Side-chain swaps in an antibody Fv directed at a desulfoferrodoxin homolog

The target was the desulfoferrodoxin homolog of Methanothermobacter thermautotrophicus: MTETNQIFRCNVCGNIVEVLNPGAGQLVCCNQPMELLVARRTDVGPEKHVPVVEETGTGIRVKVGEVPHPMEENHHIQWIEVIAGDMVYRKDLNPGDNPEAEFPVEMASDFMVRIYCNIHGLWY

The starting binder was an antibody Fv: VH: QVQLQESGAGLVKPSETLSLTCGVAGGSRVNPVDSWIRQPPGKGLEWIGEILLDGMATYNPSLKSRVTISVDTSKSQFSLKLSSVTAADTAVYYCARDSGSKGGSPYLEYWGQGTLVTVSS VL: DIQMTQSPSILSASVGDRVTITCRASQSVYKYLAWYQQKPGKAPTLVIYDASKLGSGVPSRFSGTESGTEFTLTISSLQPDDFATYYCQQNFEPPYTFGQGTKLEIK

Structure prediction before any mutation:
Amino acid sequence: MTETNQIFRCNVCGNIVEVLNPGAGQLVCCNQPMELLVARRTDVGPEKHVPVVEETGTGIRVKVGEVPHPMEENHHIQWIEVIAGDMVYRKDLNPGDNPEAEFPVEMASDFMVRIYCNIHGLWY
Amino acid sequence: QVQLQESGAGLVKPSETLSLTCGVAGGSRVNPVDSWIRQPPGKGLEWIGEILLDGMATYNPSLKSRVTISVDTSKSQFSLKLSSVTAADTAVYYCARDSGSKGGSPYLEYWGQGTLVTVSS
Amino acid sequence: DIQMTQSPSILSASVGDRVTITCRASQSVYKYLAWYQQKPGKAPTLVIYDASKLGSGVPSRFSGTESGTEFTLTISSLQPDDFATYYCQQNFEPPYTFGQGTKLEIK
Repeated sequence: MTETNQIFRCNVCGNIVEVLNPGAGQLVCCNQPMELLVARRTDVGPEKHVPVVEETGTGIRVKVGEVPHPMEENHHIQWIEVIAGDMVYRKDLNPGDNPEAEFPVEMASDFMVRIYCNIHGLWY
Repeated sequence: QVQLQESGAGLVKPSETLSLTCGVAGGSRVNPVDSWIRQPPGKGLEWIGEILLDGMATYNPSLKSRVTISVDTSKSQFSLKLSSVTAADTAVYYCARDSGSKGGSPYLEYWGQGTLVTVSS
Repeated sequence: DIQMTQSPSILSASVGDRVTITCRASQSVYKYLAWYQQKPGKAPTLVIYDASKLGSGVPSRFSGTESGTEFTLTISSLQPDDFATYYCQQNFEPPYTFGQGTKLEIK
């Protein structure tokens, strides 16, 4: 059984999916169950993944993380996602980009921020 | 200021389901994480589980077969259901909200006052 | 599961004493350790987070230190309001386990 906004990954081919409509079934890719990604919330060491949020004049800025995460071809933040009410915002990032993005979301509202590192997975 | 308040039945019969709701009032948080903790009378604290804004829940393995935590963001509420209760589930149940992920470590910053749930025939 | 072992279970002390409560983790939890104070019939309240940082409004007589997997809560000059039960909690990985508690009693 799935829930809306869950992220699943195939550990064989690397396909990543986000659930738009929850269902009772099991997600399968490459003849095996997909892995439900569980976000981490605790940084260790010098490389920081836990997102930091700043208020801007028009919304928020999400930075990854307390110090900028590497943005190299083989090791970078792939996207930043903000879930706010009935809206889901996603900024896809490329190697060489700054590990940050701005979103039209009020700092005073409830929202979820998460990021995906191609090496270290999902962070909240 | 965030304020939390537990509500639900204080007496539950053995084998039935314990059901509690926590109302959250006050300021908003980036990445709110809401938790349930329990304390049997005269004993220590036990972390039951937590839920994120997107509905992703994590449970104490000791309880995971019997526990469900749910969130209703439209009502600023989250809930606990614990099935197949026994006398060992008699405890004060607390809801709590952690410090959030904005530049901080996860710790339980705000607590409800707690509600005693007694499991008795 | 990470086990948190507190010592002592009960500590008797007088107003003005310096007291120390210890919490040991079964594996590294880095800085992700909190201390809570709980008075009878009340919810716990935060004392220390990140092993050593004071919670909001917490008097400076409280301090926390860490060494490896051992964490210490110190009250430098005990006050009447400090008689309570103290719990540590690791916040590094779920389940976010508590120590069994230390009851600080008037001598």

Binder residues are marked HC (heavy chain) or LC (light chain), unmarked residues belong to the target, and numbering is sequential along each chain. Every structure and binding effect described here was computed, and none was measured.

The site combined a largely hydrophobic patch around F111, M112 and Y124 with a loop running from R41 to V44. At the start, HC N31 hydrogen-bonded to the backbones of F111 and V113, while CDR-H2 covered the patch and reached R114 and L36. In the loop, R41 formed salt bridges with HC E50 and HC D98, and LC aromatic rings lay against T42, D43 and V44. The starting Fv served as the current lead until a design surpassed it.

1. The swap HC L52→H, in CDR-H2, left predicted binding about the same. Histidine kept the leucine's contact with Y124 and added a hydrogen bond to it, but HC L53 came away from F111 and M112, and HC N31 from Y124. These changes may have cancelled out, and the swap was not retained.

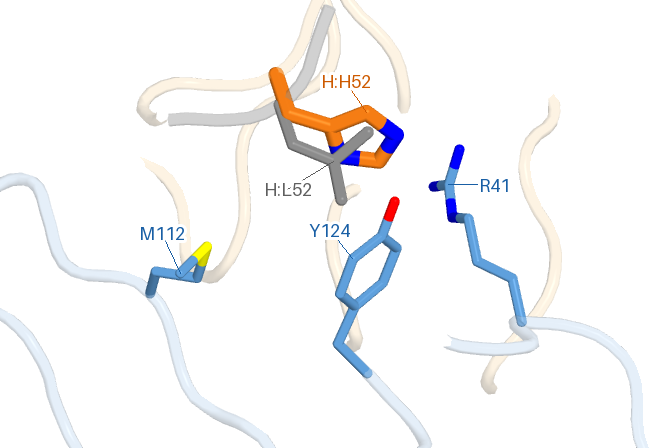
HC L52→H is shown with R41, M112 and Y124, the old side chain in gray, the new in orange and target residues in blue. These views use one predicted model apiece and draw its polar contacts as dashes; the text follows the consensus of the predictions, so the two can differ.

2. HC P106→A, in CDR-H3, also had a neutral predicted effect. Proline had rested on R41 and T42, whereas the smaller alanine only grazed R41, and the HC D98 salt bridge to R41 disappeared. A new backbone hydrogen bond between HC R29 and F111 may have compensated. Proline stayed.

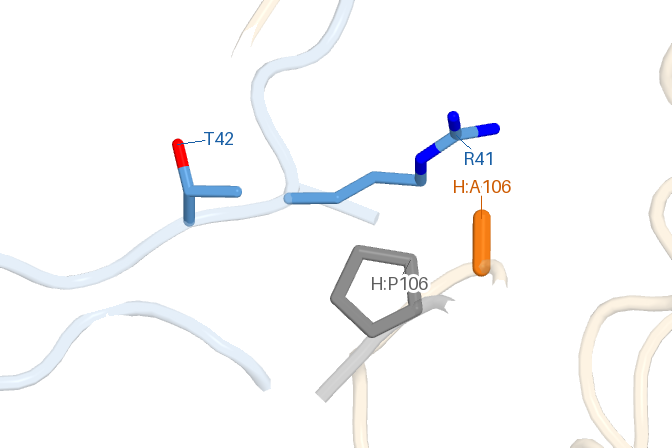
HC P106→A is shown beside R41 and T42.

3. With LC F92→Y, in CDR-L3, the modelled interface neither improved nor deteriorated. Phenylalanine had touched T42 and V44; tyrosine held only T42, adding a hydrogen bond through its own backbone. The extra hydroxyl apparently offered little, and the current lead stood.

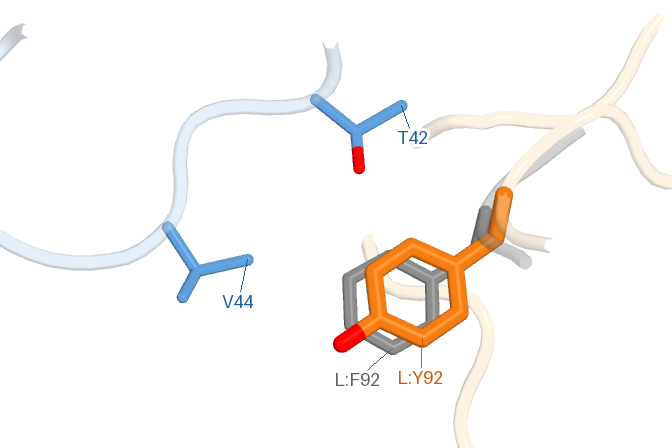
LC F92→Y appears with T42 and V44.

4. Together, HC L52→H, HC D54→H and LC Y32→N were predicted to diminish binding. HC H52 again bonded to Y124, while HC H54 exchanged the aspartate's M112 contact and R114 salt bridge for contacts with I83 and G85. In CDR-L1, the short LC N32 still reached T42 but lost the tyrosine's packing and hydrogen bond at D43. Since HC L52→H alone had been neutral, the other swaps or their combination probably caused the decline. None was kept.

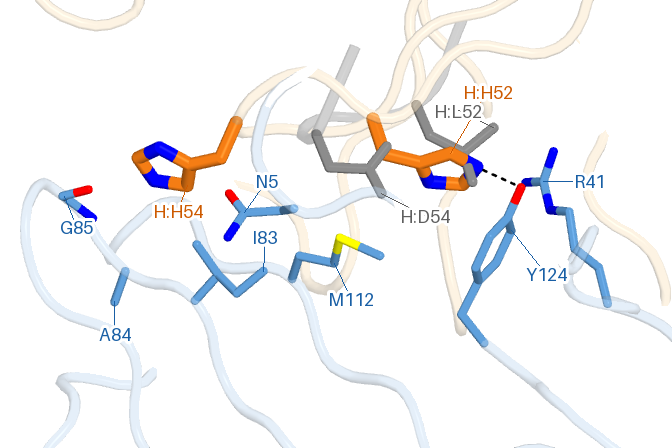
HC D54→H and HC L52→H are shown near I83, G85, M112 and Y124.

5. HC L53→F made the design no more likely to bind, by the model. Leucine had lain on F111 and M112, and the larger ring spread over N5, I83, M112, R114 and Y124. However, the Fv shifted on the target, and HC S28 lost its hold on A108, S109 and D110, perhaps offsetting the broader contact. The swap was set aside.

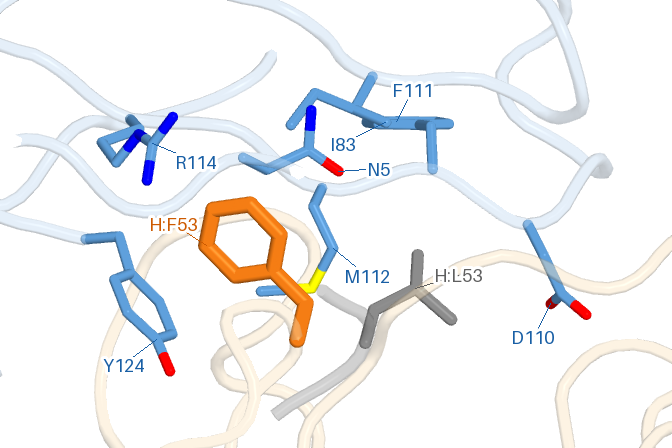
HC L53→F is drawn among N5, I83, F111, M112, R114 and Y124.

6. The predicted effect of LC Y30→M, in CDR-L1, was negative. Methionine touched D43 as well as the tyrosine's partner V44, but LC F92 no longer lay against T42, nor HC L53 against M112. A rigid ring may have supported this edge of the interface better than a flexible chain, and tyrosine was retained.

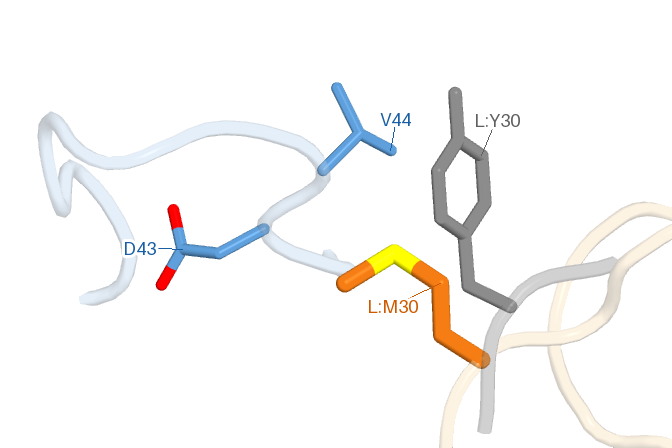
LC Y30→M is shown with D43 and V44.

7. Combining HC L53→G, HC K102→L and LC N91→S was predicted to boost binding. Glycine gave up the leucine's contacts with F111 and M112, and its backbone hydrogen-bonded to Y124. In CDR-H3, lysine had brushed M107, and its replacement lightly met the nonpolar P51 and V53. LC position 91 remained marginally in touch with T42. The new hydrogen bond might have helped, but no swap could be credited individually. All three passed into the current lead.

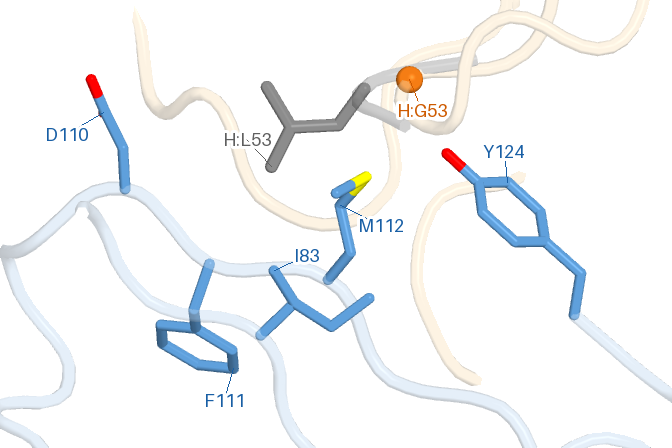
HC L53→G appears near I83, D110, F111, M112 and Y124.

8. After HC N31→V, in CDR-H1, the modelled interface deteriorated sharply. Asparagine had bonded to the backbones of F111 and V113 while touching M112 and Y124; with valine, the Fv could not be placed reliably. Valine lacks the hydrogen-bonding amide and branches close to the main chain, either of which could have disrupted this anchor. The swap was rejected.

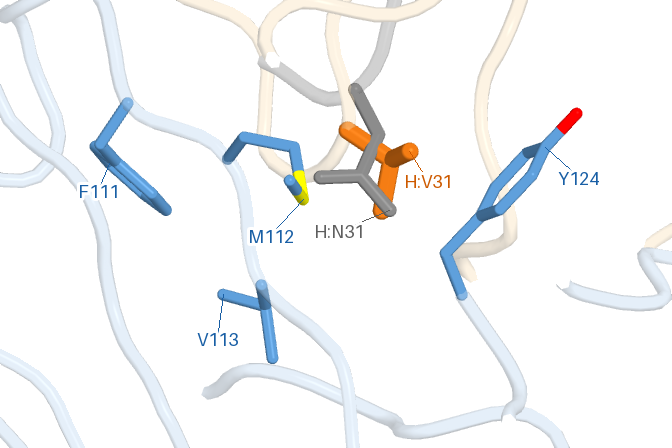
HC N31→V is shown with F111, M112, V113 and Y124.

9. HC R29→S had little net effect on predicted binding. Arginine had leaned on D110, whereas serine used its backbone to bond with D110 and F111, an interaction that requires no long side chain. Elsewhere, HC L52 and HC G104 gained contacts with R41, while HC D98 lost its salt bridge to it. Arginine remained.

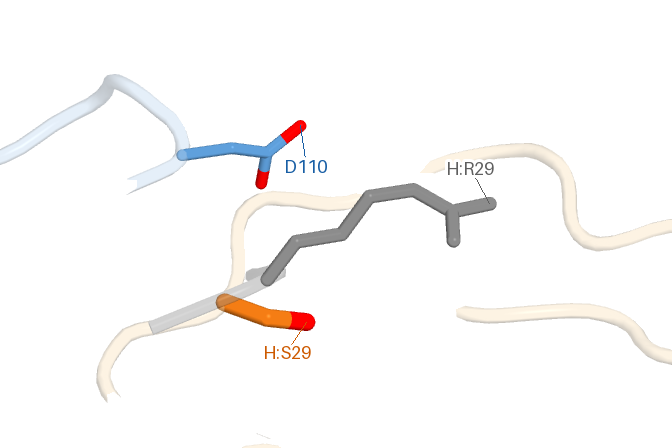
HC R29→S is drawn beside D110.

10. HC G53→Y left the design about as likely to bind, by the model. Tyrosine preserved the backbone bond to Y124, added one to G85, and covered I83, D110, F111 and M112. The contacts did not explain why this brought no benefit, although the result echoed that of phenylalanine at the same position. Glycine was kept.

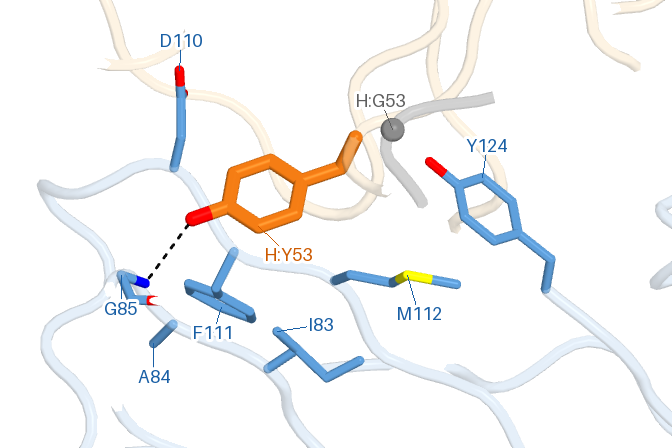
HC G53→Y is shown among I83, G85, D110, F111, M112 and Y124.

11. For HC G103→N, in CDR-H3, the predicted effect was neutral. Glycine had skirted V50, P51 and V52, and asparagine found no lasting partner. HC R29 gained bonds to D110 and F111 without any evident overall advantage, so the current lead was unchanged.

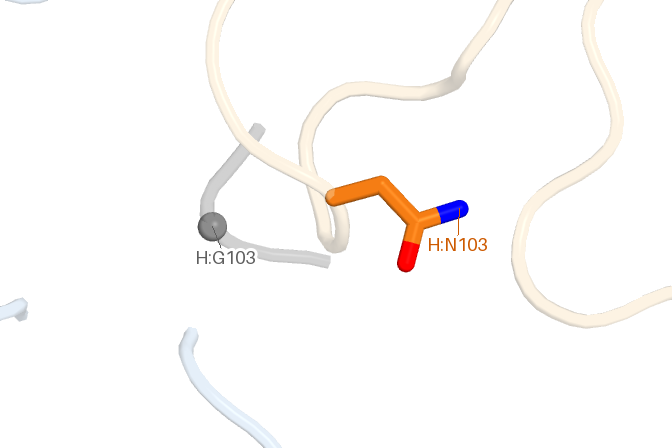
HC G103→N is shown with the old binder laid onto the new pose and no target residue near enough to draw.

12. The combination of HC L52→N, HC M56→D and HC P106→D was predicted to diminish binding greatly. The original residues had contacted Y124, L36 and the R41–T42 pair, respectively, and the new design yielded no dependable arrangement on the target. Polar and charged groups are costly to bury in place of nonpolar ones, which was a plausible cause, although the individual effects could not be separated. The design was discarded.

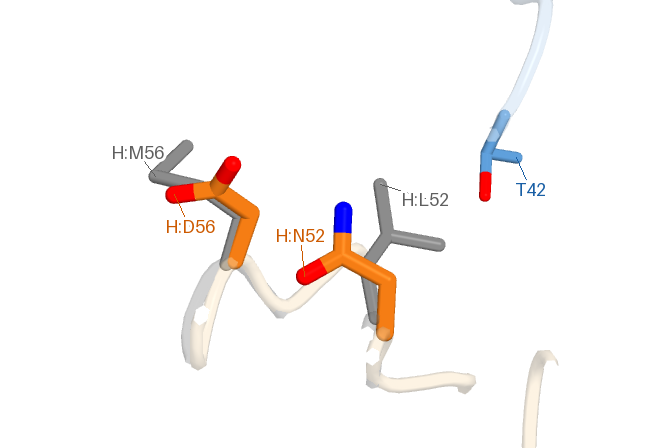
HC M56→D and HC L52→N are shown with T42, the old binder laid onto the new pose.

13. With HC G55→F, in CDR-H2, the modelled interface improved. Glycine had made no persistent contact, whereas phenylalanine settled against M112, R114 and Y124, whose side chains offer good surfaces for an aromatic ring. HC L102 also closed onto P51. The added packing apparently outweighed the loss of the HC D54 salt bridge to R114, and this design became the current lead.

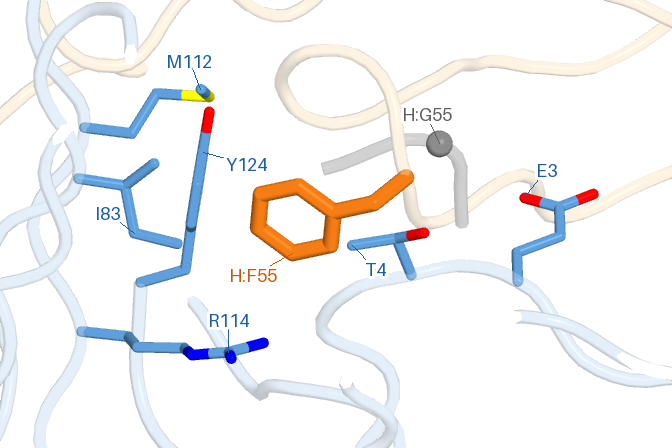
HC G55→F appears with I83, M112, R114 and Y124.

14. HC G104→D, in CDR-H3, made no appreciable difference to predicted binding. Neither residue engaged the target steadily, so the added charge probably stayed in solvent. Some packing was rearranged elsewhere, and the swap was not adopted.

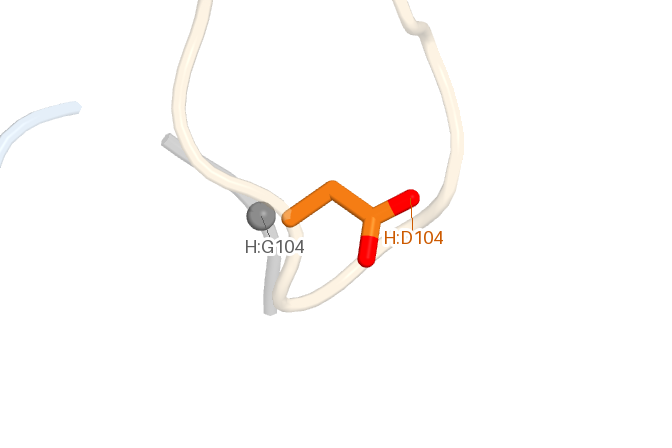
HC G104→D is shown with no target residue close enough to draw.

15. HC M56→V had a slightly positive predicted effect. In the current lead, methionine lay against V38 and A39; valine instead met L36 and V38, and the backbone of neighbouring HC F55 gained a hydrogen bond to Q6. A compact hydrophobic residue may have fitted this aliphatic surface a little better. The swap was carried forward.

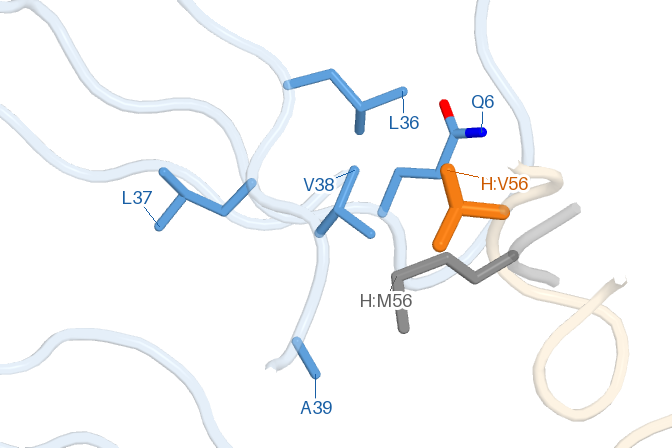
HC M56→V is drawn with Q6, L36, V38 and A39.

16. Predicted binding was essentially unaltered by LC G55→Q, in CDR-L2. The position had no stable target contact before or after. Elsewhere, HC N31 gained contact with M112 and HC L102 with V113, while HC S101 lost a hydrogen bond to Y124. Glycine stayed.

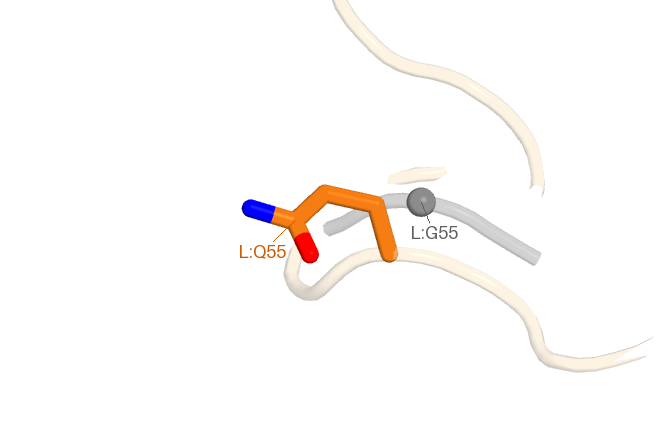
LC G55→Q appears with no target residue within drawing range.

Design 15 was the best overall, carrying HC L53→G, HC G55→F, HC M56→V, HC K102→L and LC N91→S. Its interface was modelled with confidence, and it was predicted to be far more likely to bind than the starting Fv. Its sequence was: VH: QVQLQESGAGLVKPSETLSLTCGVAGGSRVNPVDSWIRQPPGKGLEWIGEILGDFVATYNPSLKSRVTISVDTSKSQFSLKLSSVTAADTAVYYCARDSGSLGGSPYLEYWGQGTLVTVSS VL: DIQMTQSPSILSASVGDRVTITCRASQSVYKYLAWYQQKPGKAPTLVIYDASKLGSGVPSRFSGTESGTEFTLTISSLQPDDFATYYCQQSFEPPYTFGQGTKLEIK

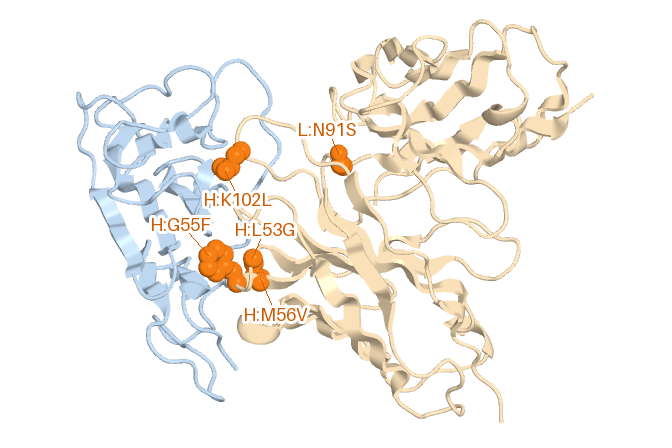
The whole final complex is shown with the target in pale blue, the binder in pale orange and side chains that differ from the start as orange spheres.

Overall, the predictions favored a binder that combined backbone hydrogen bonds with well-placed hydrophobic packing. On the patch, this meant asparagine at HC 31 to engage F111 and V113, an aromatic ring at HC 55 against M112, R114 and Y124, and, by a small margin, a compact nonpolar residue at HC 56 against L36 and V38. HC 53 accepted glycine or tyrosine, both bonding to Y124 through the backbone, while HC L102 and LC S91 were supported only as part of a group. At the loop, the favored design retained acidic HC E50 and HC D98 around R41, and aromatic residues at LC 30, LC 32 and LC 92 along T42 to V44.

The predictions disfavored valine at HC 31, methionine at LC 30, and making HC 52, HC 56 and HC 106 polar or acidic together. They also disfavored histidines at HC 52 and HC 54 combined with asparagine at LC 32. Swaps at the peripheral HC 103, HC 104 and LC 55 offered no predicted gain, nor did simply enlarging HC 53 to touch more of the target.